Biochemist: The target is a MarR family transcriptional regulator from Chloroflexota: MARPDFFDVRQCVCAALRHADRAITQTYDEILAPSGLHITQFTLLAGLAQAAPISINRLAELMGMDRTTLTRNLGPLRQQGWVRVEEGEDHRVRVVTLTEEGKQVLAQAMPFWQQAQKQMIQQLGLEHVEALLAELSTAVESRH

The starting antibody Fv, numbered sequentially along each chain: VH: QVQLQESGPGLVAPSQSLSITCTVSGFPLSKYDVNWVRQPPGKGLEWLGMINRRGITSYNSALKSRLSISKDNSKSQVFLKMNSLHTDDTARYYCARDLLGSAHYWGQGTTLTVSS VL: DIVLTQSPASLSASVGETVTITCRASGNVLVGLAWYQQKQGKSPQLLVYYTTELLDGVPSRFSGSGSGTQYSLKINSLQPDDFGSYYCQHSSSSSATFGGGTKLEIK

Predicted complex (target, then binder):
């Protein structure tokens, strides 16, 4: 029986993205650690600072997350007192707001996030980071 | 090589409309965002608006009612339109490619004079 | 919307001096601040992004600093080529704002 030829997994776009996501997430989480946030929490709080008060549905769209995953990620933020999730005027609509404590923790974390961004730019080069973000945006958009 | 070049009418009468074209080369408009900025003679820079790679626009809130930005990806052109011109709209108009919220690549600018 | 107030509006200095230009924001700048140089008759040129990062080719005698609402551009050992106008800038996902500018003139 002939051995099957194996493809090079480095040529698989999906595998490469998942590997990069895991590696970059670990790096950002390490740099953010003194702030008490990991990167997913930082980006949720930053999105809320920009868009709150906002419904769960709209926040999920903004963050590119399904609603179930978003709700799970909001749990620890609620427990810390950084966000509130309450019923809107329509009792079927859940609205997220950012508390004063949430604004404070986000502001304290911002310098660490900037450090992580600077490290990526130093590693890849500024123009390559810009091109990468452009291609990733295209990849996300092409689903539609 | 990334380049941007503005072209416009040069002289326009008050109450008329302005149309300025930014022609780009060296990058696709489908993947990069473009800003419009103006500078009145002897004065500072004023951001007018932007069009992102997906075609979504944002405008300076003070000018929003008079501005329209659009683009044609296939022609590598971005368009700025401004209605109801005043003499205060006399300025040098620039387009610039966005770089992480800043503008790295600028056109040379084109001068618009609004005069009766 | 965040308003940026630059100071001083104009500044005279000699070659070899060190100068500092400041930019005060009306609210916290989350992503950071950019600095531009504009020489007379020319387009603006980006010097600094993310508050402290120099664009490739910008001399190391330029430095940016700051956090929150207070930001600075420092120019050590001024050279003749450094005279011109300087602008700070912030942006968000839906807007951008420039400071009023600082004209740096040779004494």
């Amino acid at each position: 029986m002939a051995r099957p030829d194996f493809f090079d997994v480095r040529q698989c776009v999906c595998a490469a993205l998942r590997h990069a996501d895991r590696a970059i997430t670990q790096t950002y989480d390490e740099i953010l650690a003194p702030s008490g946030l990991h990167i997913t929490q930082f980006t949720l709080l930053a999105g809320l600072a920009q868009a709150a008060p906002i419904s769960i549905n709209r926040l999920a769209e903004l963050m590119g997350m399904d609603r179930t995953t978003l709700t799970r990620n909001l749990g620890p933020l609620r427990q810390q007192g950084w966000v509130r999730v309450e019923e809107g005027e329509d009792h079927r609509v859940r609205v997220v707001t950012l508390t004063e404590e949430g604004k404070q923790v986000l502001a304290q974390a911002m310098p660490f996030w900037q450090q992580a961004q600077k490290q990526m730019i130093q590693q890849l080069g500024l123009e390559h980071v810009e091109a990468l973000l452009a291609e990733l945006s295209t990849a996300v958009e092409s689903r539609h | 090589q990334v380049q941007l070049q503005e072209s416009g009418p040069g002289l326009v009468a008050p109450s008329q409309s302005l149309s300025i074209t930014c022609t780009v080369s060296g990058f696709p408009l489908s993947k990069y965002d473009v800003n419009w900025v103006r500078q009145p003679p002897g004065k500072g820079l004023e951001w007018l608006g932007m069009i992102n790679r997906r075609g979504i626009t944002s405008y300076n809130s003070a000018l929003k009612s008079r501005l329209s930005i659009s683009k044609d990806n296939s022609k590598s052109q971005v368009f700025l339109k401004m209605n109801s011109l005043h003499t205060d709209d006399t300025a040098r108009y620039y387009c610039a490619r966005d770089l992480l919220g800043s503008a790295h690549y600028w056109g040379q600018g084109t001068t618009l004079t609004v005069s009766s | 919307d965040i308003v940026l107030t630059q100071s001083p509006a104009s500044l005279s200095a000699s070659v070899g001096e060190t100068v500092t230009i400041t930019c005060r924001a009306s609210g916290n700048v989350l992503v950071g601040l950019a600095w531009y140089q504009q020489k007379q008759g020319k387009s603006p040129q980006l010097l600094v992004y993310y508050t402290t990062e120099l664009l490739d080719g910008v001399p190391s005698r330029f430095s940016g600093s700051g956090s929150g609402t207070q930001y600075s551009l420092k120019i050590n050992s001024l050279q003749p080529d450094d005279f011109g106008s300087y602008y700070c800038q912030h942006s968000s996902s839906s807007s951008a704002t420039f400071g009023g500018g600082t004209k740096l003139e040779i004494k």

Structural biologist: All structures and outcomes here are computed predictions, untested by experiment.

Biochemist: Light E53, in CDR-L2, forms a salt bridge with target K118, and light S93 grazes target Q50. Is light E53N + S93I predicted to be weaker or stronger?

Structural biologist: Neither, so the start remains the running best. Light N53 still meets K118, without the charge pairing, and light I93 rests against Q50. Either the bridge matters little or the edits offset each other.

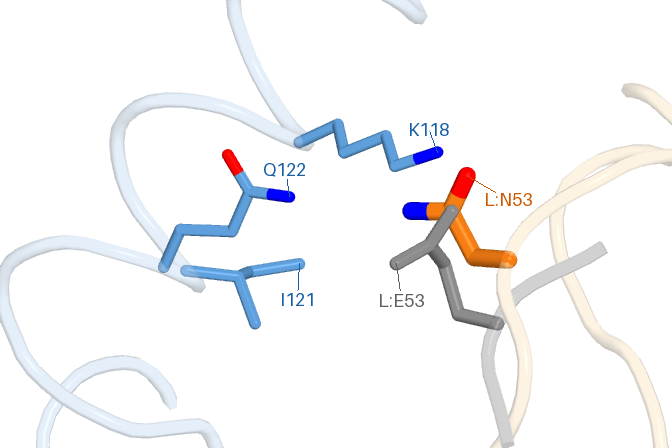
Light E53N near target K118, I121 and Q122, with the old side chain gray, the new one orange and target residues blue. Throughout, dashed lines are the polar contacts of just the one model drawn; the text follows the consensus of the predictions, so the two can differ.

Biochemist: Light G32, in CDR-L1, only brushes target Q114. Compare light G32N with the running best: which is predicted to bind more tightly?

Structural biologist: The mutant, which becomes the running best. Light N32 makes no lasting contact itself, but light L30 reaches target A46 and the light N28 backbone hydrogen-bonds to target Q50, while some other polar contacts disappear. Replacing flexible glycine may reposition the loop.

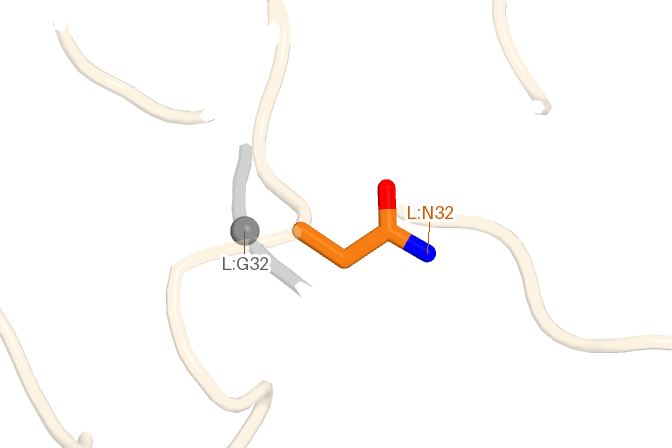
Light G32N, with the old binder laid onto the new pose and no target residue close enough to draw.

Biochemist: Heavy L99, in CDR-H3, lies against target L126 and E130, and light L30 against target A46, Q50 and M110. If we swap in heavy L99G + light L30I, does the predicted hold change?

Structural biologist: Yes, it loosens, so we keep the running best. Heavy G99 only skims E130, and light I30 gives up its old partners for a faint touch on target Q114. Lost nonpolar packing at either site could be responsible.

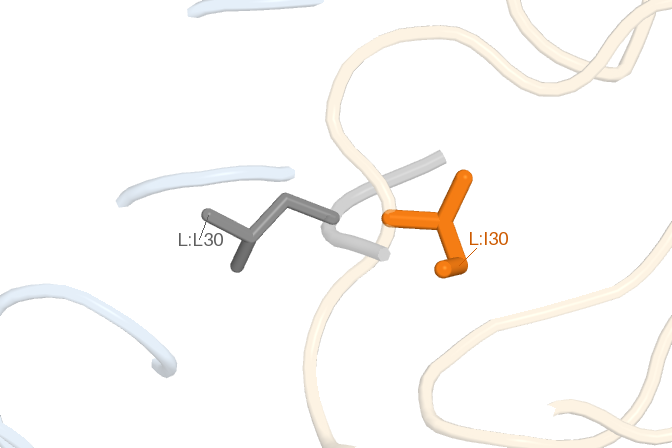
Light L30I, with the old binder laid onto the new pose and no target residue close enough to draw.

Biochemist: Heavy L99 still touches target L126 and E130, and light E53 target K118. How's predicted binding affected by heavy L99I + light E53F?

Structural biologist: Positively, and both edits carry forward. Heavy I99 keeps L126, while light F53 spreads across target Q114, Q117, K118 and I121. A flat ring plausibly suits this helix face, covering isoleucine and the carbon stems of polar side chains, though neither edit is isolated.

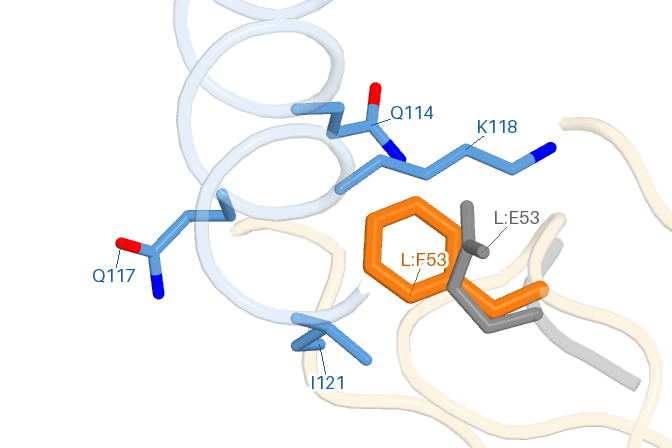
Light E53F beside target Q114, Q117, K118 and I121.

Biochemist: Light T51 grazes target Q114, and light S91 has no stable contact. Weaker or stronger in the prediction: light T51I + S91K?

Structural biologist: Neither, and the running best stays. Light I51 remains at the fringe of Q114 and light K91 finds no partner, which may explain the small effect.

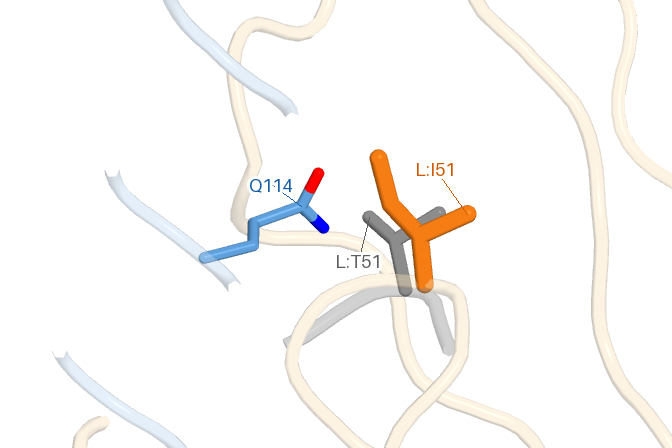
Light T51I near target Q114.

Biochemist: Light S94, in CDR-L3, has no steady partner on the target. Compare light S94D with the running best: which should bind more tightly?

Structural biologist: They look equivalent in the prediction, so we leave it out. Light D94 also stays clear of the target, presumably leaving its charge with nothing to attract or repel.

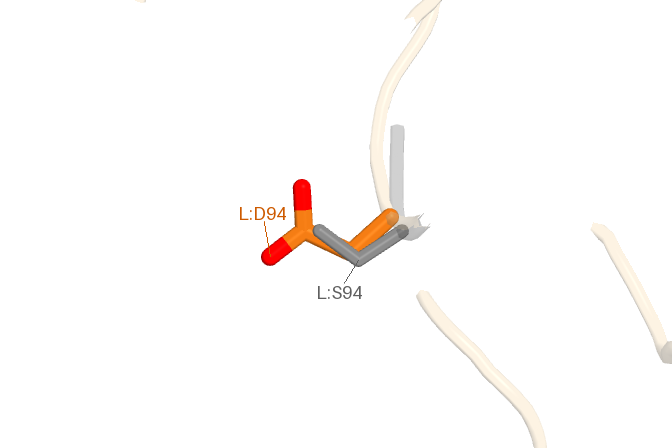
Light S94D, with no target residue close enough to draw.

Biochemist: Heavy L100 sits against target L126 and E130, and light F53 covers target Q114, Q117, K118 and I121. With heavy L100I + light F53L, does the modelled hold differ?

Structural biologist: Yes, it is far weaker, so both are dropped. The pose shifts, heavy I100 only skims target L126, E130 and L133, and light L53 loses Q114 and I121. Shape seems to matter beyond hydrophobicity: isoleucine branches closer to the backbone than leucine, and leucine lacks the ring's broad face.

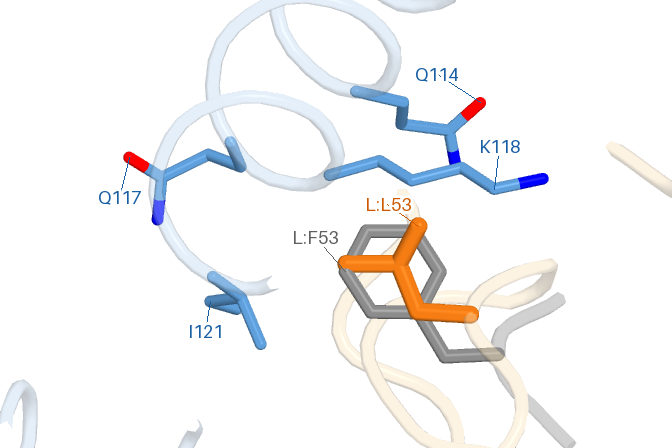
Light F53L beside target Q114, Q117, K118 and I121.

Biochemist: Light T52 brushes target Q114, next to light F53 on that same helix. How's expected binding affected by light T52Y + F53W?

Structural biologist: Very negatively, and the running best stands. No reliable pose emerges, so there are no new contacts to read. Adjacent bulky rings may crowd the helix, but that is a guess.

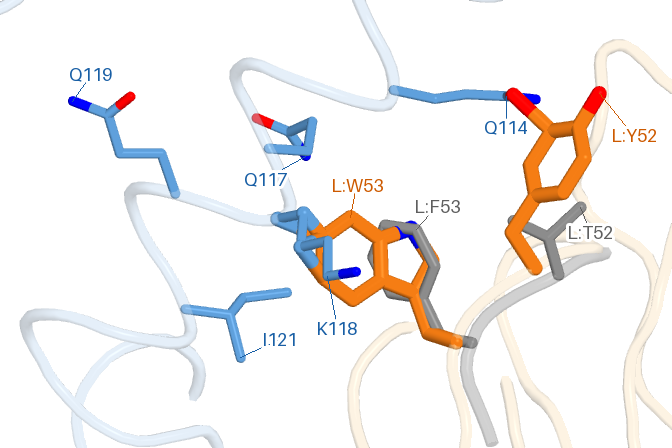
Light F53W + T52Y near target Q114, Q117, K118, Q119 and I121.

Biochemist: Heavy L100 touches target L126 and E130, and the light N28 backbone bonds to target Q50. Is heavy L100K + light N28H computed to be weaker or stronger?

Structural biologist: Much weaker, with no trustworthy placement, so neither edit stays. Lysine might have paired with E130, but putting a charge against nonpolar L126 could be costly. The histidine may contribute too.

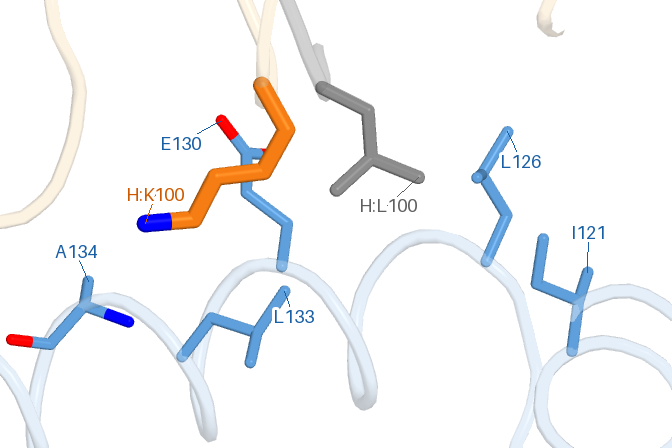
Heavy L100K laid onto the earlier design's pose, near target I121, L126, E130, L133 and A134.

Biochemist: Heavy Y32 hydrogen-bonds to target E127, and light V31 nestles against target M110, W113 and Q114. Which is predicted to bind more tightly, heavy Y32R + light V31L or the running best?

Structural biologist: The running best, by a wide margin, so it stays. The mutant's pose is too uncertain to interpret. Leucine may overfill the valine's niche, or arginine may be a poor substitute for the ring.

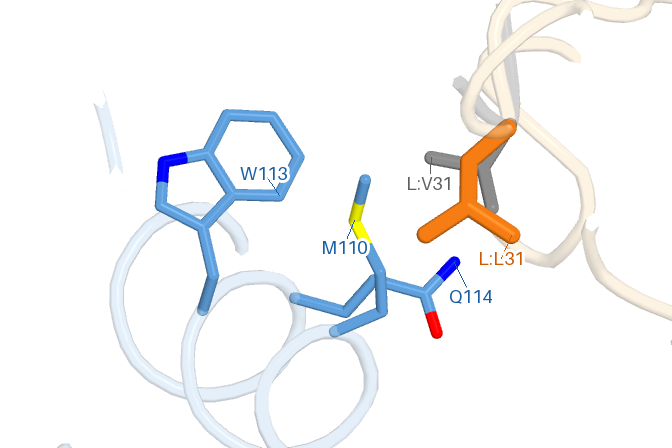
Light V31L near target M110, W113 and Q114.

Biochemist: Heavy D98 sits near the like charge of target E130, and light F53 spans target Q114, Q117, K118 and I121. If we swap in heavy D98E + light F53L, does the predicted hold change?

Structural biologist: Yes, it falls sharply, and we discard both. Heavy E98 just brushes E130, and light L53 retains only K118. Both mutants carrying light F53L fare badly, which points to the ring's value, although each has another edit.

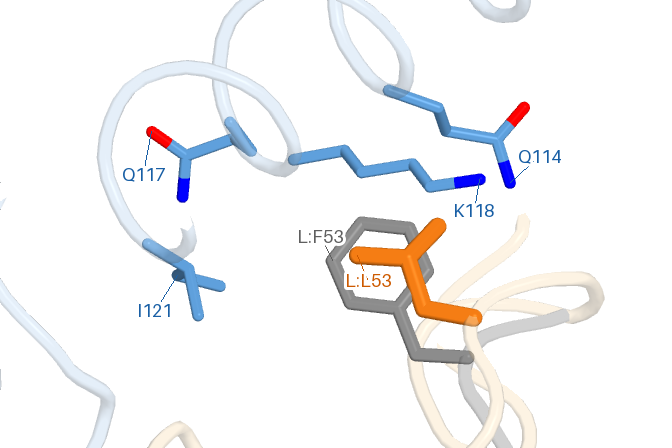
Light F53L alongside target Q114, Q117, K118 and I121.

Biochemist: Heavy Y32 bonds to target E127, and heavy I99 leans on target L126. How's modelled binding affected by heavy Y32W + I99M?

Structural biologist: It isn't, really, so the running best is unchanged. Heavy W32 trades the hydrogen bond for packing against target E127 and E130, and heavy M99 keeps L126. Another aromatic and another sizeable nonpolar side chain apparently do similar jobs.

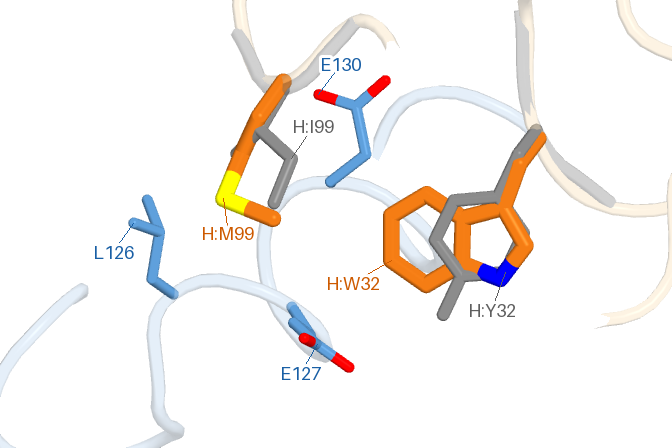
Heavy I99M + Y32W near target L126, E127 and E130.

Biochemist: Light L30 contacts target A46, Q50 and M110, while light T51 skims target Q114. Do you expect light L30Y + T51N to be weaker or stronger?

Structural biologist: Weaker in the prediction, so it is set aside. Light Y30 moves to target L106, A107 and M110, and light N51 stays marginal. Like isoleucine earlier, tyrosine abandons A46 and Q50, suggesting that leucine fits this spot better.

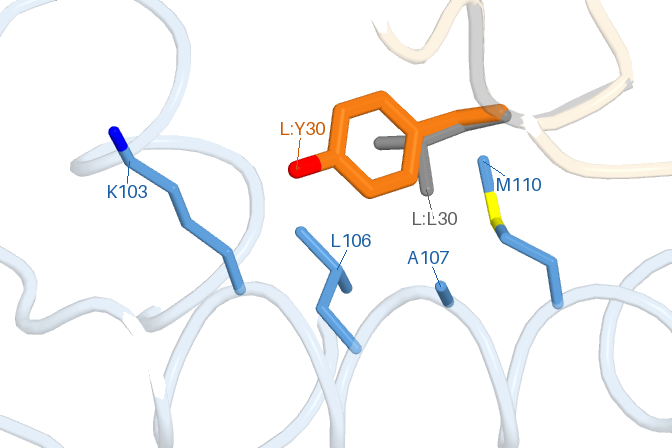
Light L30Y near target K103, L106, A107 and M110, with the old binder laid onto the new pose.

Biochemist: Neither heavy V34 nor heavy H104 consistently touches the target. Compare heavy V34I + H104F with the running best: which has the tighter predicted binding?

Structural biologist: The mutant, our new running best. Neither new residue makes steady contact, so the effect is probably indirect. Heavy R97 regains a salt bridge with target E130 as heavy R53 loses its own, heavy R54 meets target E141, and light L30 reaches target A49.

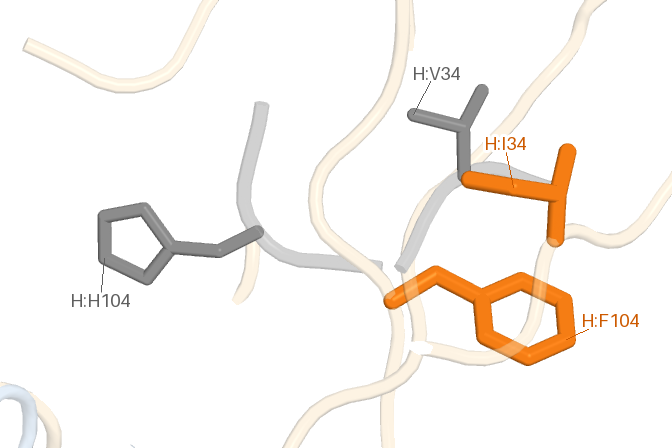
Heavy V34I + H104F, with no target residue close enough to draw.

Biochemist: Heavy D33 and light S91 also lack lasting target contacts. With heavy D33E + light S91K, does the predicted hold differ?

Structural biologist: Yes, it holds on better, and both edits are kept. They remain off the target, but heavy Y32 now meets target A134, and heavy R53 bonds to the A134 backbone and lies against target S137. The loops may settle differently. Light S91K brought no gain alongside light T51I, but the background has changed, so heavy D33E cannot claim sole credit.

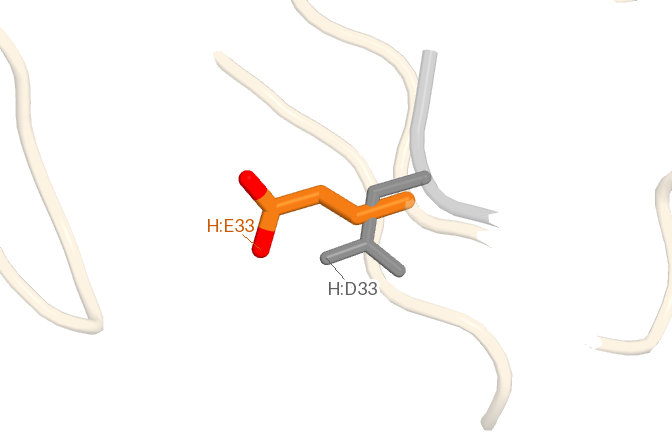
Heavy D33E, with no target residue close enough to draw.

Biochemist: Which design is best overall?

Structural biologist: That last mutant, with heavy D33E + V34I + L99I + H104F and light G32N + E53F + S91K. It has a confident modelled interface and is predicted to bind far better than the start: VH: QVQLQESGPGLVAPSQSLSITCTVSGFPLSKYEINWVRQPPGKGLEWLGMINRRGITSYNSALKSRLSISKDNSKSQVFLKMNSLHTDDTARYYCARDILGSAFYWGQGTTLTVSS VL: DIVLTQSPASLSASVGETVTITCRASGNVLVNLAWYQQKQGKSPQLLVYYTTFLLDGVPSRFSGSGSGTQYSLKINSLQPDDFGSYYCQHKSSSSATFGGGTKLEIK

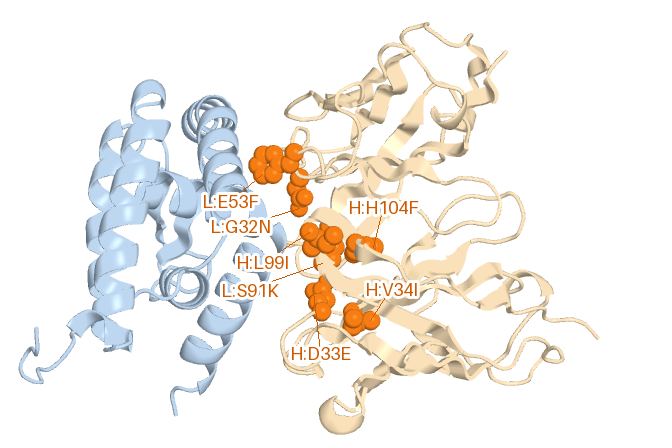
The final complex, with the target pale blue, the binder pale orange and side chains changed from the start as orange spheres.

Biochemist: What does this target want from a binder?

Structural biologist: The predictions favor well-fitted nonpolar side chains along its helices: light F53 over target Q114, Q117, K118 and I121, light L30 and V31 around target M110, and light Y49 and Y50 near target I121 and W113. Target L126 suits leucine at heavy 100 and a sizeable nonpolar residue at heavy 99, and heavy 32 seems to prefer an aromatic.

Positive side chains complement the target's acidic stretch, with heavy R97 pairing with E130, heavy K31 with E135 and heavy R53 with E141. Residues outside the interface can help too, as light N32 suggests.

The predictions argue against shrinking light F53, adding bulk at light 52 and 53 together, replacing light L30, light V31 or heavy L100, and putting glycine at heavy 99 or arginine at heavy 32. Those warnings all come from paired edits, so blame on any single position remains tentative.